# Editing a minibinder against the anti-sigma F factor antagonist

The anti-sigma F factor antagonist is a bacterial protein that helps regulate sigma F during sporulation. Here it served as the target for a helical minibinder of 93 residues.

Target sequence: MKYEVQENCLTIFLPGELDHHNAEEIRKRSDYLIDQNHIRYVIFDFTDTTFMDSSGIGVIMGRYKRIYMLGGEVCAVHTSERMKKILTMSGVTRIMQIYEEDR

Starting binder sequence: GLKDLLEDLAEVINEEFSPGEDPQEALGFIKNTVEQYVEAVKKGEEPMLPKEEVLYIIRRNAEVVISKSESEENKEKLKKIIEKILEEIREVN

Structure prediction before any mutation:
Amino acid sequence: MKYEVQENCLTIFLPGELDHHNAEEIRKRSDYLIDQNHIRYVIFDFTDTTFMDSSGIGVIMGRYKRIYMLGGEVCAVHTSERMKKILTMSGVTRIMQIYEEDR
Amino acid sequence: GLKDLLEDLAEVINEEFSPGEDPQEALGFIKNTVEQYVEAVKKGEEPMLPKEEVLYIIRRNAEVVISKSESEENKEKLKKIIEKILEEIREVN
Repeated sequence: MKYEVQENCLTIFLPGELDHHNAEEIRKRSDYLIDQNHIRYVIFDFTDTTFMDSSGIGVIMGRYKRIYMLGGEVCAVHTSERMKKILTMSGVTRIMQIYEEDR
Repeated sequence: GLKDLLEDLAEVINEEFSPGEDPQEALGFIKNTVEQYVEAVKKGEEPMLPKEEVLYIIRRNAEVVISKSESEENKEKLKKIIEKILEEIREVN
């Protein structure tokens, strides 16, 4: 599990599957980093991620709620076409923008 | 049918879990996935996700609910309801 802090931005490099096996660790670590670095923007990096369950929804929603209360934003980057469909079906795209560069 | 099974699933999850907990998100994810799949098939349209992905989403989110449940009785009910949902999805054409 990898994290990068740059100014007030936290990037979370998500695992192959964002699920109930890893959600709690991500919650605890990201909560710590958000507090310690006065984070206002969270980027979920889906480069390696091919699936997400409802525990993953919880991770995203929990970070969204914290950051929203601070006036910030959360987003997703490097999503595959399949992962975009899963994220849409999960409902998280209501609150999280997916950013993808053209080829 | 599937509508009744989803209501049964909701009843069990709502009994044990509060709004905002992962099992409640799992319920929403399952319901949304099932409903979008069935509606597309009924209209003769291409589903957003193929049947096997729908089944996978249901199975993986059922694991979330079962792992979080502290009631052996509810775990048994959940497993039975989920298996029936999976079977109904397999039969959708």

The site on the target combined exposed nonpolar side chains, notably F51, I57 and M89, with polar and charged groups. One loop carried E17, D19 and H20, while D53 led into a helix beginning with S54 and S55. Other helices supplied the basic residues R27, R82 and K85. The starting binder faced this surface with its second and third helices and the loop between them.

All statements about binding here are predictions, with structures and outcomes alike computed rather than measured. At each step a script edited the incumbent, meaning the best design so far, and the variant was compared with it.

## Step 1: M48R

Binder M48, a loop residue lying against target K85, T88 and M89, was changed to arginine. The modelled interface deteriorated sharply, and the starting design remained the incumbent.

The variant could not be placed reliably on the target, so its contacts were unknown. Methionine can rest on the hydrocarbon part of a lysine without electrostatic cost, whereas arginine probably brought an unwelcome positive charge close to target K85.

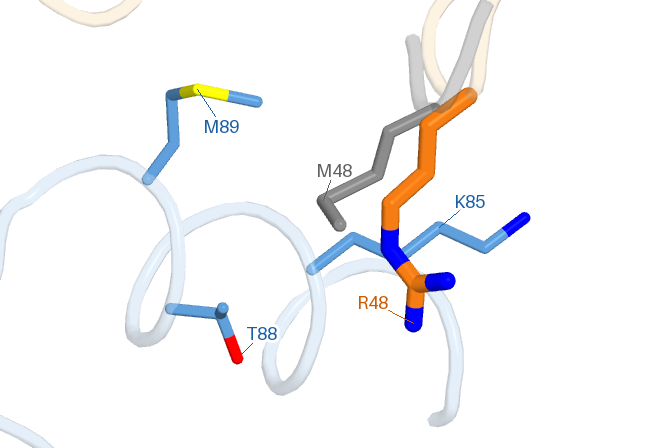
M48R laid onto the earlier pose near target K85, T88 and M89, with the old side chain in gray, the new one in orange and target residues in blue. Each close-up shows one of several predicted models, with close polar atoms joined by dashes; the text follows the consensus of the predictions, so the two can differ.

## Step 2: L49D+I57Y+N61K

In the binder's loop, L49 had touched target K85 and M89. In its third helix, I57 had rested on target F51, while N61 had met target D53 and hydrogen-bonded to the side chain and backbone of target S54. Replacing them with aspartate, tyrosine and lysine, respectively, made the modelled interface far worse, and the edits were discarded.

No dependable binding arrangement emerged. A charge in place of leucine, a bulky ring near target F51 and the loss of a hydrogen-bonding amide were all plausible causes, but their effects could not be separated.

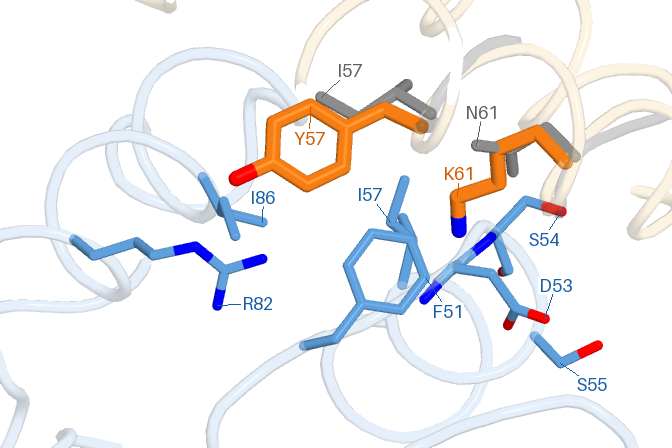
N61K and I57Y superimposed on the earlier pose, with target residues including F51, D53 and S54.

## Step 3: R60F

Phenylalanine replaced binder R60, a third-helix residue that formed salt bridges with target E17 and D19 while leaning on target F51. A large deterioration of the modelled interface followed, leaving the incumbent in place.

The prediction gave no trustworthy pose. An aromatic ring might have suited target F51, but it could not pair with the acidic loop, which suggested that the arginine's charge mattered.

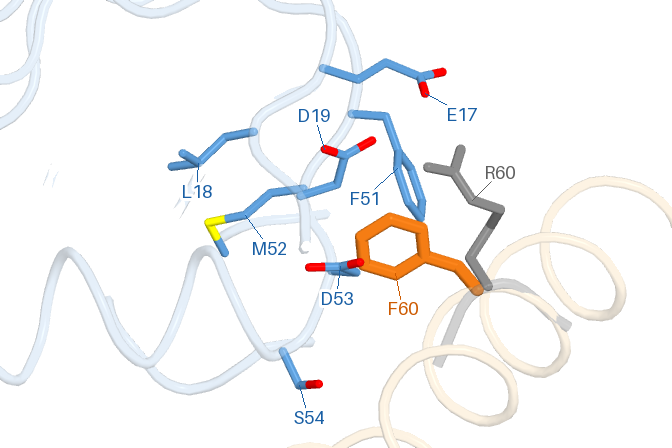
R60F laid onto the earlier pose beside target E17, D19, F51 and their neighbors.

## Step 4: T33I

Binder T33, in the second helix, had touched target M89 and was changed to isoleucine. The modelled interface deteriorated greatly, so threonine was retained.

Binder I33 still touched M89, but contacts vanished elsewhere: binder E25 left target I57, binder Y56 lost its hydrogen bond to target E17, and binder I57 parted from target F51. The larger side chain may have shifted how the helices sat, even though it was chemically a reasonable partner for methionine.

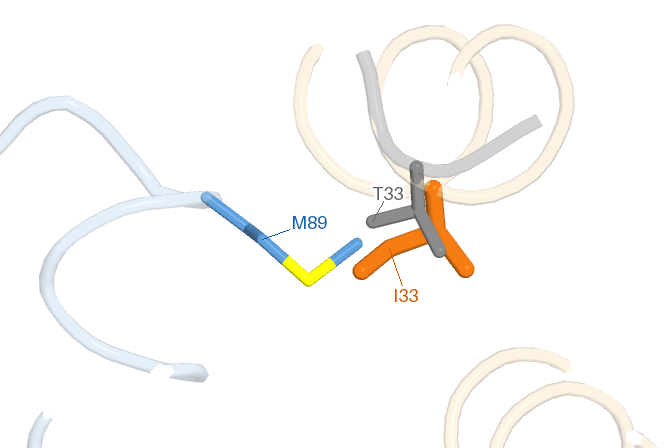
T33I next to target M89.

## Step 5: E53D

This edit shortened binder E53, the third-helix partner in a salt bridge with target R82, by one methylene group. The modelled interface improved, and the variant became the incumbent.

Binder D53 kept the salt bridge, while binder L49 exchanged its contact with target M89 for one with target I86. The shorter acid perhaps let the neighboring loop settle differently, although these modest changes did not clearly explain the gain.

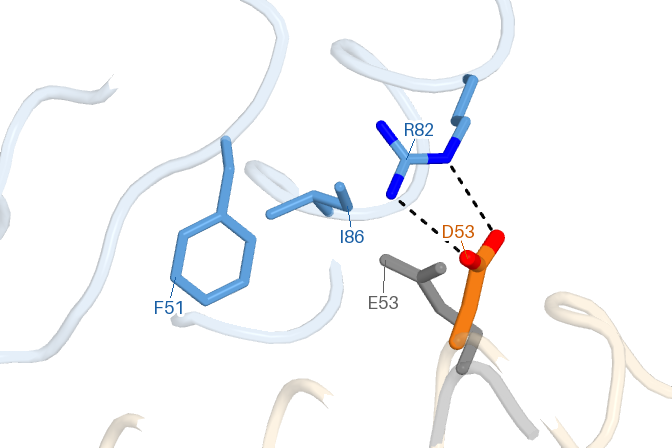
E53D with target F51, R82 and I86.

## Step 6: Q36N

Binder Q36, which lay against target M89 from the second helix, was shortened to asparagine. The result was a severe deterioration of the modelled interface, and the E53D design stayed on as incumbent.

The variant's position on the target was uncertain. Because both residues carry an amide, the likely difference was reach: asparagine may have been too short to cover the target's methionine.

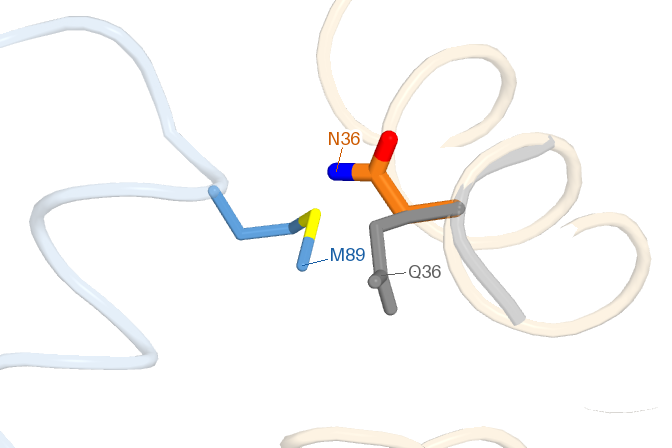
Q36N superimposed on the earlier pose beside target M89.

## Step 7: D22A+D53S+E63H

Three binder acids were replaced together. D22, in the second helix, had formed a salt bridge with target R27 and hydrogen bonds with target S54 and S55. In the third helix, binder D53 had paired with target R82, and binder E63 had only grazed target H20. The modelled interface deteriorated steeply, and none of the edits was kept.

No reliable complex was predicted. Neither alanine nor serine can form a salt bridge, so lost pairing with the target's arginines was a likely cause, though no single edit could be blamed.

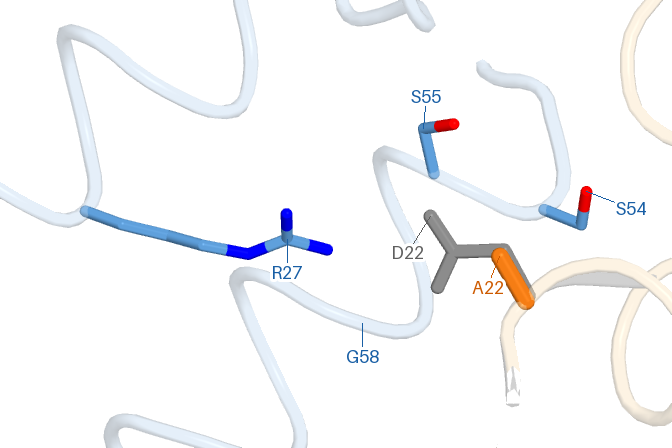
D22A laid onto the earlier pose with target R27, S54, S55 and G58.

## Step 8: F29Y+R60Q+V64I

Binder F29, in the second helix, had nestled among target D53, I57, M89 and S90. Binder R60 had engaged target E17, D19 and F51, and binder V64, a turn farther along the third helix, had touched target H20 and D53. With tyrosine, glutamine and isoleucine in their places, the modelled interface was much poorer, and the incumbent stood.

The pose was too uncertain to reveal new contacts. Removing the charge at binder position 60 could have sufficed, in keeping with step 3, but burying a tyrosine hydroxyl or enlarging the valine might also have contributed.

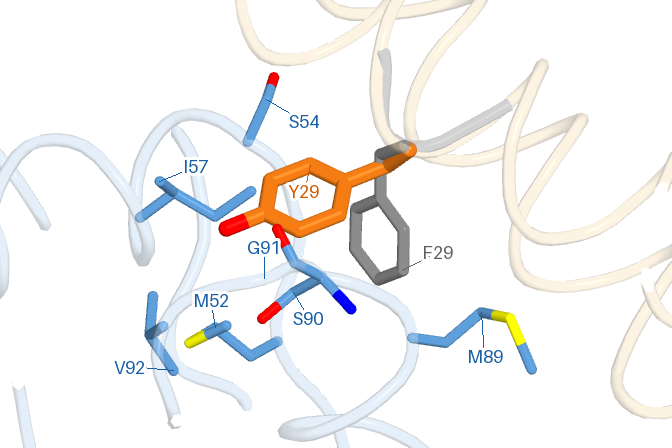
F29Y superimposed on the earlier pose among target residues including S54, I57, M89 and S90.

## Step 9: R60I

Isoleucine was substituted for binder R60, the partner of target E17, D19 and F51. The modelled interface deteriorated by a wide margin, and arginine stayed.

Again the binder found no convincing placement. Aromatic and aliphatic replacements had now each failed alone, implying that nonpolar bulk could not stand in for a long, positively charged side chain beside these acids.

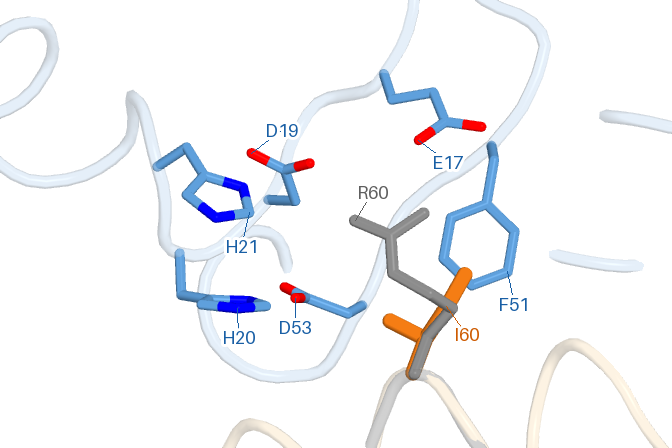
R60I laid onto the earlier pose near target residues including E17, D19, F51 and D53.

## Step 10: E25Y+Q36E+D53E

In the binder's second helix, E25 had touched target I57 and Q36 had touched target M89; they became tyrosine and glutamate. Binder D53, paired with target R82, reverted to glutamate. Together these edits improved the modelled interface, and all three passed into the new incumbent.

Binder Y25 spread across target S54, I57, G58 and M61. Binder E36 still met M89, and binder E53 lay against R82 as well as forming the salt bridge. Some contacts were given up: binder D22 lost its backbone hydrogen bond to target S54, binder L49 left target I86, and binder V64 left target H20. Glycine leaves an open patch on a helix, and a ring covering target G58 was a plausible source of the gain, though this step did not isolate it.

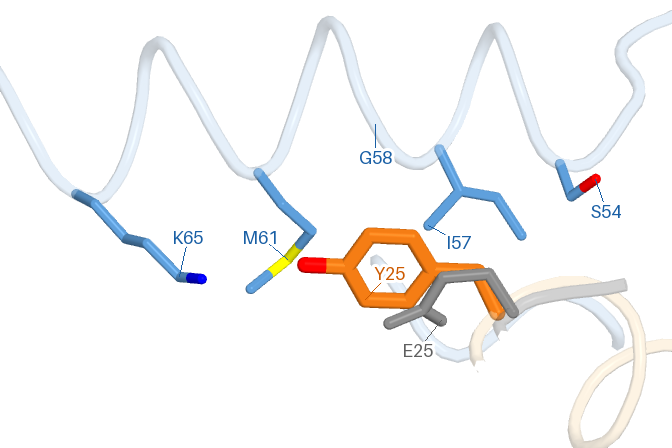
E25Y with target S54, I57, G58, M61 and K65.

## Step 11: F29I

The ring of binder F29, in contact with target D53, I57, M89 and S90, gave way to isoleucine. The modelled interface deteriorated, and the edit was dropped.

Binder I29 reached only target S54 and S90. In addition, binder Y56 lost its hydrogen bond to target E17, and binder I57 came off target F51. The smaller, branched side chain apparently could not span the nonpolar surface that phenylalanine had covered.

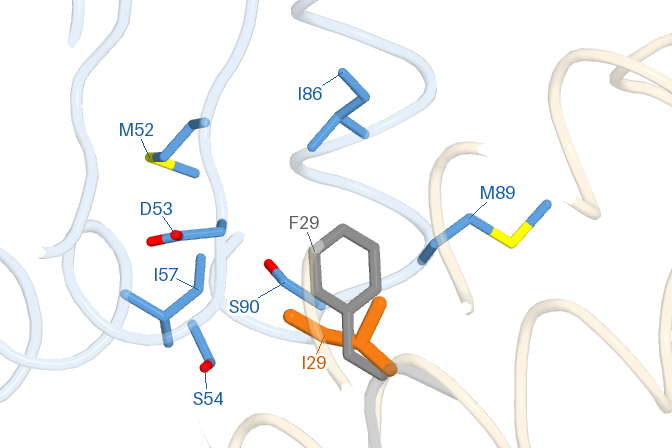
F29I among target residues including D53, S54, I57, M89 and S90.

## Step 12: Y25L

Leucine took the place of binder Y25, which had covered target S54, I57, G58 and M61. This left the modelled interface worse than the incumbent's, so tyrosine remained.

Binder L25 touched only target I57, as the original glutamate had. Binder D22 regained its backbone hydrogen bond to target S54, evidently without making up the difference. The comparison suggested that the breadth of the tyrosine mattered more than hydrophobicity alone.

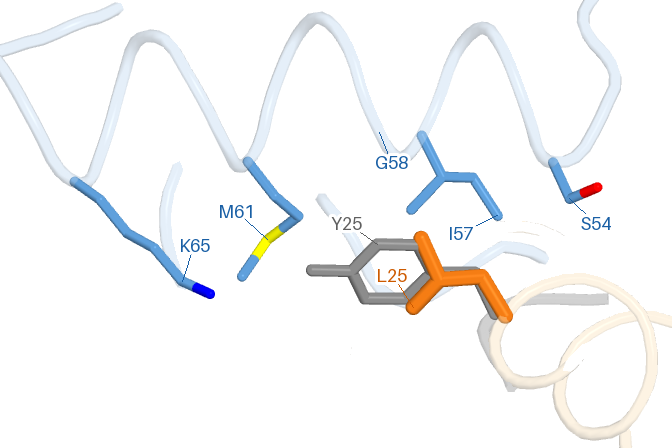
Y25L beside target S54, I57, G58, M61 and K65.

## Step 13: E36Q+L49S+R60E

Before these edits, binder E36 had rested on target M89, binder L49 on target K85, and binder R60 on target F51 while pairing with target E17 and D19. The modelled interface deteriorated heavily, and the incumbent was unchanged.

Binder Q36 and S49 merely brushed M89. Binder E60 still lay on F51, but placed its negative charge near target E17, D19 and D53. Binder T33 gained contact with target M89, as did binder V64 with target H20. Repulsion was the most evident explanation, although looser packing at the other edited positions may have added to it.

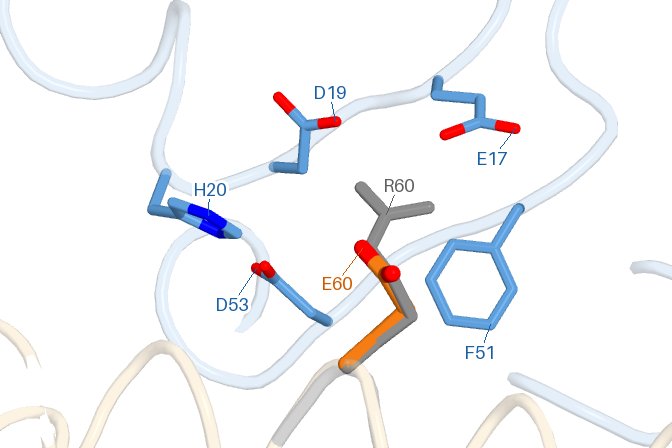
R60E with target E17, D19, H20, F51 and D53.

## Step 14: E36M+I57V+R60V

Binder E36, next to target M89, became methionine. Valine replaced both binder I57, which touched target F51, and binder R60, which engaged target E17, D19 and F51. The modelled interface fell far below the incumbent's, and the variant was set aside.

Binder M36 kept the M89 contact and both valines touched F51, but the salt bridges to the acidic loop were gone. Binder T33 and L49 picked up contacts with target M89, while binder V64 lost target D53. Nonpolar packing seemingly failed to compensate for the missing charge, though the edits were not separated.

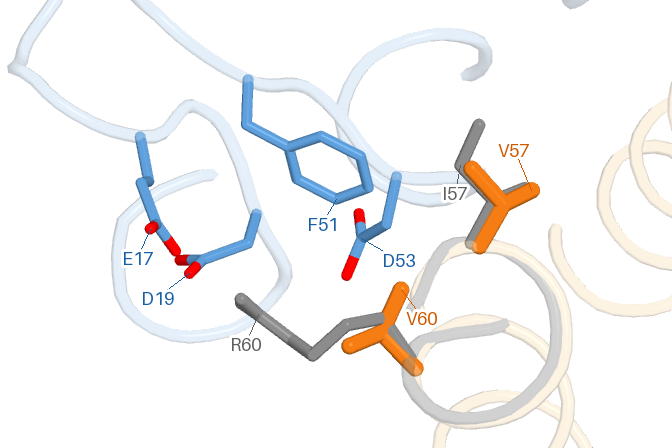
R60V and I57V near target E17, D19, F51 and D53.

## Step 15: Y25L+M48Q+R60E

These edits altered binder Y25, which lay over target S54, I57, G58 and M61; binder M48, which touched target K85 and M89; and binder R60, which met target E17, D19 and F51. The modelled interface deteriorated drastically, and nothing was carried forward.

No credible pose was obtained. Y25L had already been unfavorable alone, and the charge reversal probably repelled the target's acidic loop. The part played by the more polar glutamine remained unknown.

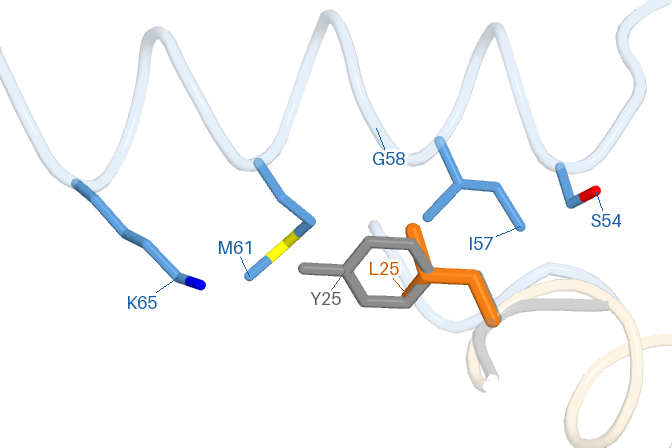
Y25L laid onto the earlier pose with target S54, I57, G58, M61 and K65.

## Step 16: E63N

Binder E63, a third-helix residue in only glancing contact with target H20, was changed to asparagine. The modelled interface was essentially unchanged, and the incumbent was retained.

Binder N63 made no persistent contact with the target. The position probably lay too far toward the rim for this loss of charge and length to matter.

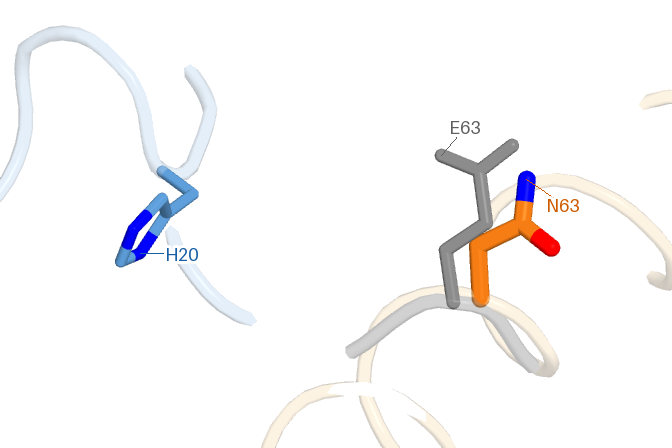
E63N near target H20.

## The final design

The best design was the incumbent established in step 10, whose modelled interface was confidently predicted and greatly improved over the starting one. Because binder position 53 had returned to glutamate, its net edits were E25Y+Q36E.

Final binder sequence: GLKDLLEDLAEVINEEFSPGEDPQYALGFIKNTVEEYVEAVKKGEEPMLPKEEVLYIIRRNAEVVISKSESEENKEKLKKIIEKILEEIREVN

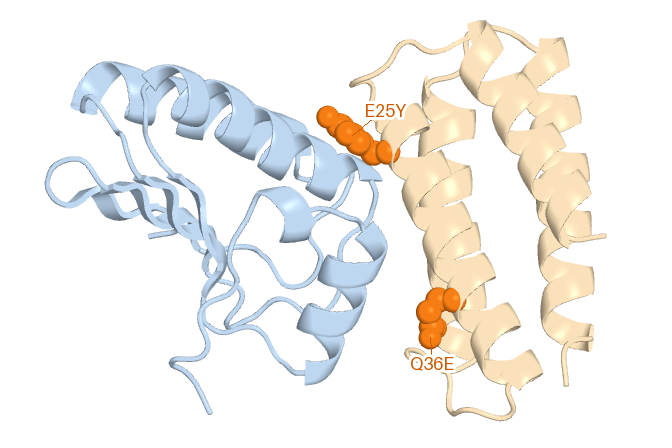
The whole final complex, with the target in pale blue, the binder in pale orange and the side chains changed by E25Y+Q36E as orange spheres.

## What the target wanted from a binder

The predictions most consistently favored arginine at binder position 60, where it paired with target E17 and D19 and lay across target F51. Every variant lacking it fared far worse, although only the phenylalanine and isoleucine replacements were tested alone. They also favored aromatic rings on the binder's second helix: tyrosine at 25 over target G58 and its neighbors, and phenylalanine at 29 against target I57 and M89. A smaller aliphatic residue covered less at either position.

Around target M89, the favored binder had methionine at 48, threonine at 33, and a side chain the length of glutamine or glutamate at 36. An acid of either length at binder position 53 paired with target R82. The final model also retained binder D22 against target R27, N32 hydrogen-bonded to the backbone of target M89, and N61 hydrogen-bonded to target S54. Further packing came from binder L49 on target K85, binder Y56 and I57 on target F51, and binder V64 on target D53. None of these supporting residues was edited alone, so their individual importance remained uncertain.

Binder position 63, at the rim, tolerated asparagine. Within the interface, the predictions favored avoiding arginine at binder position 48, isoleucine at 33, a shortened side chain at 36 and, above all, the loss or reversal of the positive charge facing the target's acidic loop.